# Fitting an antibody Fv to an acidic face of a bacterial OB domain

This site on a bacterial OB domain-containing protein poses a problem of burying charge. Its strands and loops are studded with carboxylates, with a few nonpolar side chains among them, and a binder must compensate for the water it displaces.

Target: MLLEGEISEINTPPNKADQFRELSIWIPETEEHVELTCFMHEVQKAGLEEGSKISIKIEKKFDIDSLTRDLLKPQ

Starting Fv: VH: EVQLVESGGGLVQPKGSLKLSCATSGFTFSDYKMHWVRQAPGKDLEWVARILISSNGGATYYAASVKDRITISRDDSQSMLYLEMNSLRSEDTAMYYCVRDVHKGIESYLDFWGQGTTLTVSS VL: EIQMTQTTSSLSASLGDRVTISCRASQDTGGDVNWYQQQPDGAVKLLIYYASNLHSGVPSRFSGSGSGTDYSLTITNLEQEDIATYFCQQKTSNSSTFGGGTKLEIK

The predicted pose of the binder on its target:
Amino acid sequence: MLLEGEISEINTPPNKADQFRELSIWIPETEEHVELTCFMHEVQKAGLEEGSKISIKIEKKFDIDSLTRDLLKPQ
Amino acid sequence: EVQLVESGGGLVQPKGSLKLSCATSGFTFSDYKMHWVRQAPGKDLEWVARILISSNGGATYYAASVKDRITISRDDSQSMLYLEMNSLRSEDTAMYYCVRDVHKGIESYLDFWGQGTTLTVSS
Amino acid sequence: EIQMTQTTSSLSASLGDRVTISCRASQDTGGDVNWYQQQPDGAVKLLIYYASNLHSGVPSRFSGSGSGTDYSLTITNLEQEDIATYFCQQKTSNSSTFGGGTKLEIK
Repeated sequence: MLLEGEISEINTPPNKADQFRELSIWIPETEEHVELTCFMHEVQKAGLEEGSKISIKIEKKFDIDSLTRDLLKPQ
Repeated sequence: EVQLVESGGGLVQPKGSLKLSCATSGFTFSDYKMHWVRQAPGKDLEWVARILISSNGGATYYAASVKDRITISRDDSQSMLYLEMNSLRSEDTAMYYCVRDVHKGIESYLDFWGQGTTLTVSS
Repeated sequence: EIQMTQTTSSLSASLGDRVTISCRASQDTGGDVNWYQQQPDGAVKLLIYYASNLHSGVPSRFSGSGSGTDYSLTITNLEQEDIATYFCQQKTSNSSTFGGGTKLEIK
């Protein structure tokens, strides 16, 4: 699942402010904000700022043990 | 030239209501987050509220001391910022500033302030 | 939320002096501290953003420094127009806090 967003604010967290920034991301499709804590150097390296257009990808992580059990079941 | 002009202040009785206005000009108002900041006589500056740009849902945030009594709003077509205050208390007596929020990279700061409008809540 | 403390509430100095105004945060701010000047008539303007960056149009005799919890504003070669109250500000995720201000008077 892919959600389109725009960074509405970049905030300083209440601790470890020398390492992290909090991204507030507006998601027009769902009409809500998503809050993500990111390493400050990665935010800067990617050139992210307020107004940056971004996308969020959500993927199901497969339970390999459960999947393996299902594939081995007699049918 | 960037201008922020607050109005609507005055004398109000306790538990009364008032709506402050801020007329803006000299910039594209819809592109900017906006704040209200107040200062009681002889006291510190106190952040009151902020509102995001309408293309980011126009989300609003409030100081805990005023939450549920105060509403920040904007009219981008008229380049106006508002602060509606209800259930007024003596501690709401202050100068109220309309303030523009800007960013540069990851940095954010309050670059232009209006001259303020005074609200006095009578005893 | 992060509290900002300016322990010096007022300061007197002479024209041409160098003064330093201090601001302390209750927690590390990562350099996210701004400085504002409030004139006696109540007018407010930005001086310094993100600890040390001089805002456009501000005279170079103003400077900011600091890291972690300790920040300062330095004014050199004081002029008459520098009579004002100086505030530091910090913002966190959901709020903003100002220091108590330091009133500068010139003898």

Binder residues carry VH or VL, numbered sequentially along each chain; unprefixed residues are the target's. Nothing here comes from an assay: structures and binding effects are all model predictions. Each step modifies the baseline, the best design so far.

## Step 1: VH K33E

For VH K33E, the prediction is far worse binding. VH Lys33 lies against Glu9 and Glu50, forming salt bridges to both. The variant cannot be placed reliably, but a carboxylate between two others would presumably be repelled.

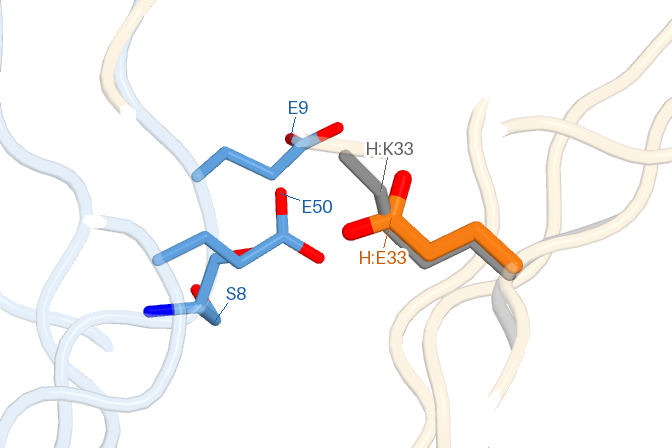
VH K33E overlaid on the baseline pose near Ser8, Glu9 and Glu50, with the old side chain gray, the new orange and target residues blue. Here and below, any dashes link polar atoms that lie close in one sampled model; the description keeps to bonds found in a majority of the models.

## Step 2: VH G105K

Predicted affinity after VH G105K is reduced. VH Gly105, in CDR-H3, hydrogen-bonds to Glu49 through its backbone. Lysine offers a complementary charge, yet its pose is uncertain; perhaps there is no room for a side chain.

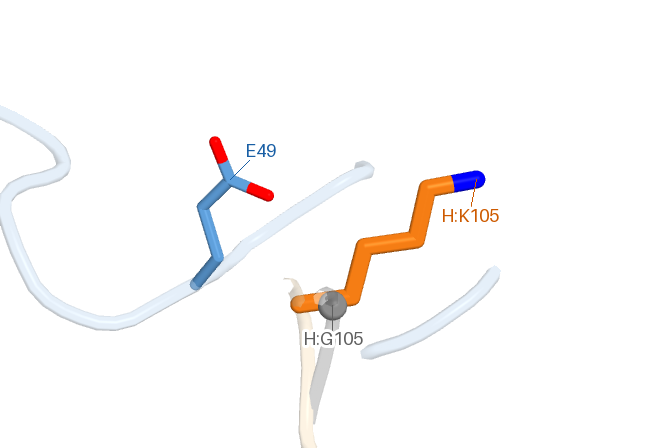
VH G105K beside Glu49.

## Step 3: VH N56V/H103R and VL D28F

Here VH N56V/H103R with VL D28F lowers modelled binding. VH Val56 still packs against Ser8 and Trp26 but cannot make asparagine's hydrogen bond to Glu6, and VH Ser55 loses its backbone bond to Trp26. VH Arg103 trades a hydrogen bond to the Glu50 backbone for a salt bridge, while VL Phe28 replaces a like-charge approach to Asp18 with packing. The lost bonds may outweigh these gains.

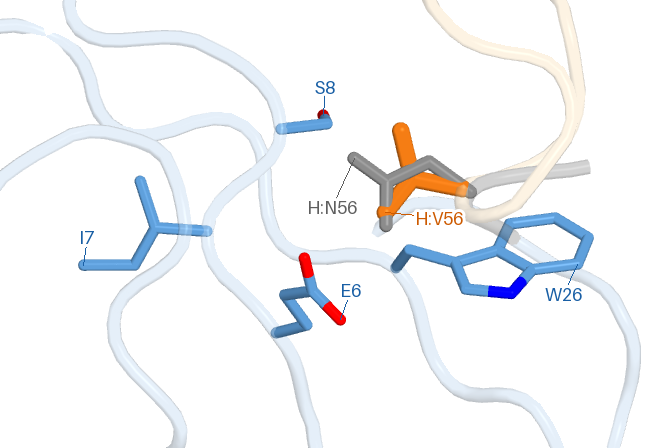
VH N56V near Glu6, Ser8 and Trp26.

## Step 4: VH N56H/D101E and VL T29A

With VH N56H/D101E and VL T29A, the modelled complex seems more tightly bound and becomes the baseline. VH His56 keeps the Glu6 hydrogen bond and adds packing there, a plausible but unisolated source of the gain. Other changes look unhelpful: VH Glu101 brings negative charge near Glu9 and Glu50, and VH His103 and VL Ser93 lose bonds to the target backbone. VL Ala29, like the threonine, only grazes the target.

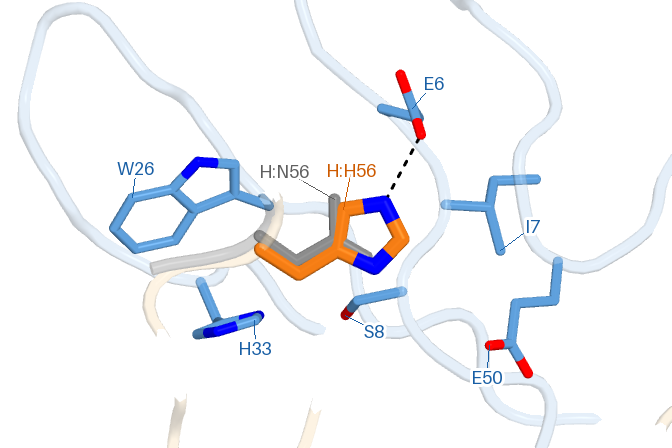
VH N56H among Glu6, Ser8, Trp26 and His33.

## Step 5: VH H56S/G57M and VL T92S

The computed call on VH H56S/G57M with VL T92S is far worse, with no dependable pose. Serine probably cannot replace the VH His56 ring against Glu6, Ser8 and Trp26. However, methionine adds bulk near Trp26 and VL Thr92 is trimmed near Pro14, so the cause stays open.

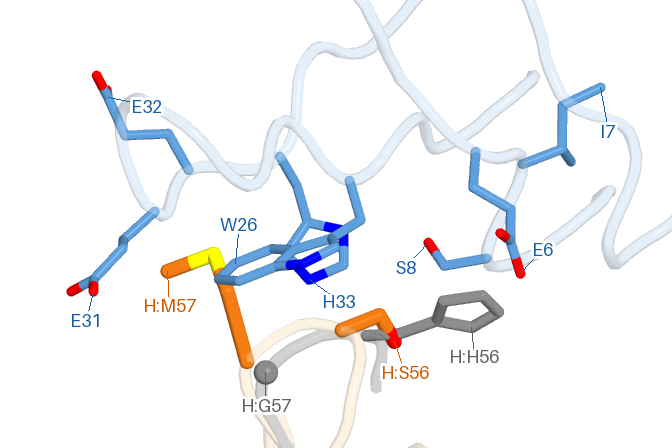
VH H56S/G57M overlaid on the baseline pose near Glu6, Trp26 and His33.

## Step 6: VH R50H

Expected affinity after VH R50H is essentially unchanged, and arginine stays. Its salt bridge to Glu9 becomes a hydrogen bond, while VL Ser93 regains its backbone bond to Thr12. Either a polar contact suffices here or the two changes offset each other.

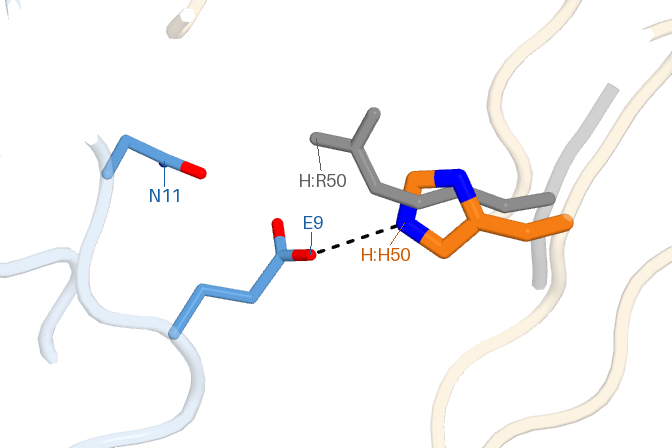
VH R50H near Glu9 and Asn11.

## Step 7: VH G105S

Here VH G105S sharply lowers predicted binding, leaving the pose unresolved. That even serine is so costly suggests the backbone contact with Glu49 needs glycine's small size or conformational freedom.

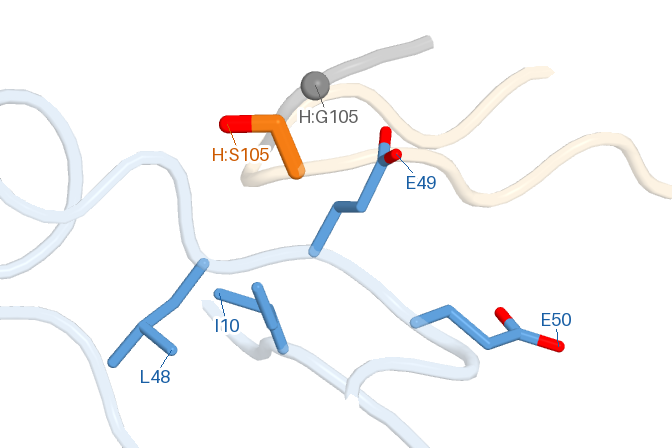
VH G105S overlaid on the baseline pose near Leu48, Glu49 and Glu50.

## Step 8: VH L52Q and VL Q27L/G30F

With VH L52Q and VL Q27L/G30F, the modelled complex seems far more loosely bound. In the baseline, VH Leu52 rests on Glu9, the VL Gly30 backbone bonds to Arg21, and VL Gln27 skims Pro14 and Asn15. Lost leucine packing or crowding by phenylalanine could be responsible, but the new geometry is too uncertain to say.

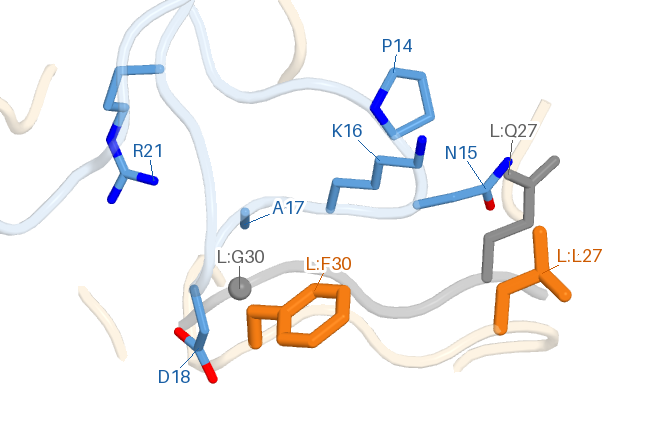
VL Q27L/G30F near Pro14, Asn15, Asp18 and Arg21.

## Step 9: VH L52V/G105I

For VH L52V/G105I, the prediction is far worse binding, without a trustworthy pose. Valine shortens the side chain covering Glu9, and isoleucine puts a branched group beside Glu49. Earlier substitutions of VH Gly105 make the latter suspect, though valine may contribute.

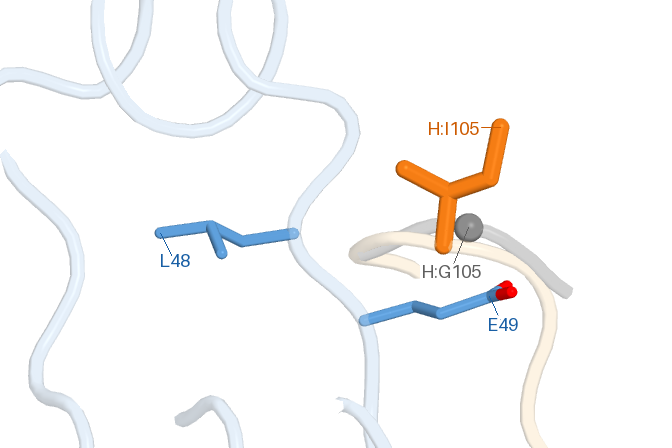
VH G105I beside Leu48 and Glu49.

## Step 10: VH R50K and VL T92V

Predicted affinity after VH R50K with VL T92V is improved, and both enter the baseline. VH Lys50 preserves the Glu9 salt bridge. VL Val92, with a methyl replacing threonine's hydroxyl, turns a glancing contact into packing on Pro14, whose ring suits a nonpolar neighbour. VH Lys33, VL Gln27 and VL Ser93 gain bonds to the backbone of Ser8, Pro14 and Thr12, respectively, although VL Ser93 stops packing against Asn11. Neither substitution can be credited alone.

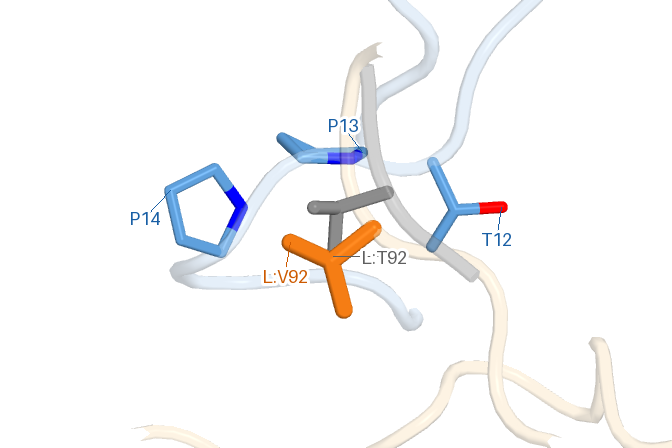
VL T92V beside Thr12, Pro13 and Pro14.

## Step 11: VH K104M and VL V92Q/S93H

Here VH K104M with VL V92Q/S93H weakens computed binding. VL Gln92 gives up the Pro14 packing. VL His93 exchanges bonds to Thr12 and Glu22 for bonding and packing at Asn11, which loses its hydrogen bond to VL Asn94. VH Met104 removes a positive charge near Glu49. Any of these losses could matter.

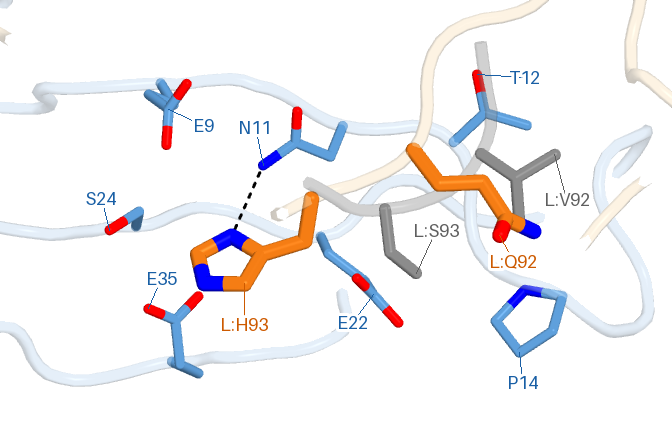
VL V92Q/S93H near Asn11, Thr12, Pro14 and Glu22.

## Step 12: VL N94K

With VL N94K, the predicted complex seems more tightly bound, and the lysine is carried forward. Where asparagine hydrogen-bonds to Asn11, VL Lys94 forms salt bridges with Glu9 and Glu35 and a hydrogen bond to Ser24. Its reach and charge apparently suit this acidic stretch of sheet.

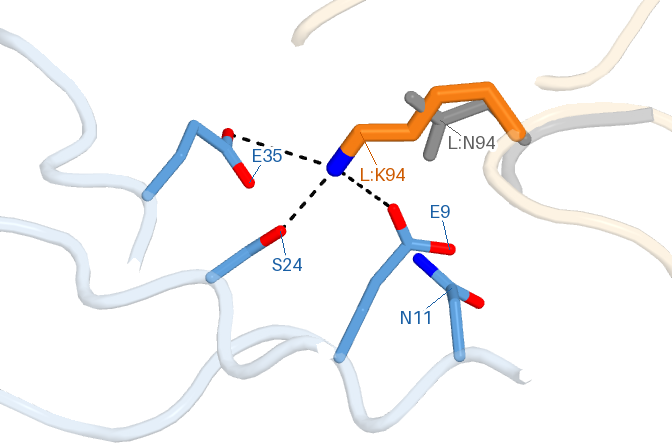
VL N94K among Glu9, Asn11, Ser24 and Glu35.

## Step 13: VH S55P/I106V and VL Y50F

The computed call on VH S55P/I106V with VL Y50F is worse. VH Pro55 retains the backbone bond to Trp26. VH Val106 still touches Ile10 but no longer packs against Met40 and Gln44, and VL Phe50 lacks the hydroxyl that bonds to Arg21. These two small deletions are the likelier causes.

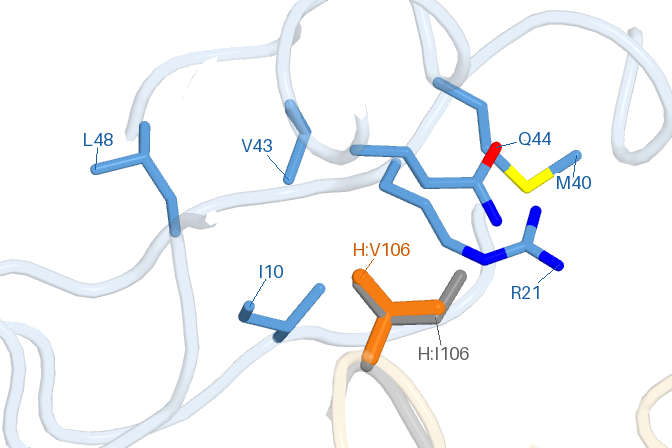
VH I106V near Ile10, Met40 and Gln44.

## Step 14: VH S55G and VL A29R

Modelled affinity after VH S55G with VL A29R is about the same, so the baseline stands. VH Gly55 keeps the backbone bond to Trp26. VL Arg29 reaches beyond alanine to hydrogen-bond with the Pro13 and Pro14 backbone. The contacts do not explain why this brings no net gain.

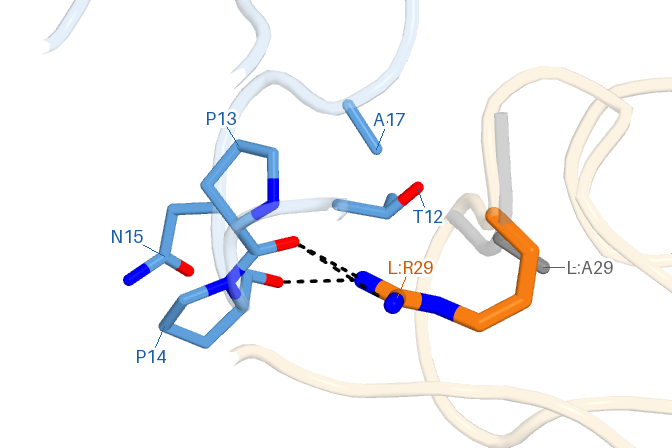
VL A29R near Pro13, Pro14 and Asn15.

## Step 15: VL Q27R/D32Y

Here VL Q27R/D32Y greatly lowers predicted binding. VL Arg27 remains peripheral, while VL Tyr32 packs against Thr12 without aspartate's hydrogen bond. VL Lys91 and VL Ser93 gain bonds to Asn11, but VH Gly105 loses Glu49 and VL Gly30 loses Arg21, suggesting that the larger ring shifts the interface.

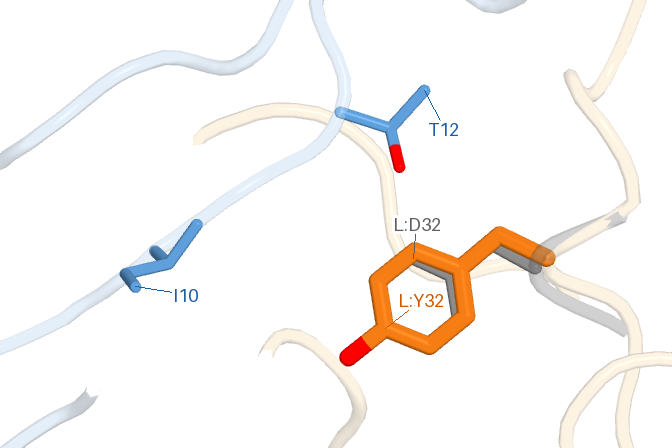
VL D32Y beside Ile10 and Thr12.

## What the target asks of a binder

The best design comes from step 12. It carries VH R50K/N56H/D101E and VL T29A/T92V/N94K, has a confidently modelled interface, and is predicted to bind far better than the start.

Final Fv: VH: EVQLVESGGGLVQPKGSLKLSCATSGFTFSDYKMHWVRQAPGKDLEWVAKILISSHGGATYYAASVKDRITISRDDSQSMLYLEMNSLRSEDTAMYYCVREVHKGIESYLDFWGQGTTLTVSS VL: EIQMTQTTSSLSASLGDRVTISCRASQDAGGDVNWYQQQPDGAVKLLIYYASNLHSGVPSRFSGSGSGTDYSLTITNLEQEDIATYFCQQKVSKSSTFGGGTKLEIK

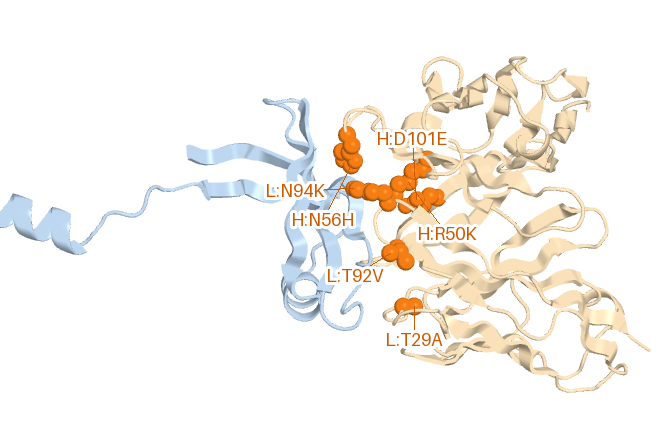
The final complex, with the target pale blue, the binder pale orange and side chains changed from the start as orange spheres.

The predictions favor positive charge around Glu9, most clearly VH Lys33 and VL Lys94, which also reach Glu50 and Glu35, respectively. VH position 50 accepts lysine, arginine or histidine. Combined substitutions suggest, less directly, a side chain that both packs and hydrogen-bonds at VH 56, nonpolar packing from VH Ile106 and VL Val92, and retained hydrogen bonds from VL Asp32, VL Tyr50 and VL Ser93.

They disfavor an acid at VH 33, every tested replacement of VH Gly105, and possibly aromatic bulk at VL 30 and VL 32. Even on this acidic surface, added positive charge appears useful only where it reaches a partner without disturbing close backbone contacts.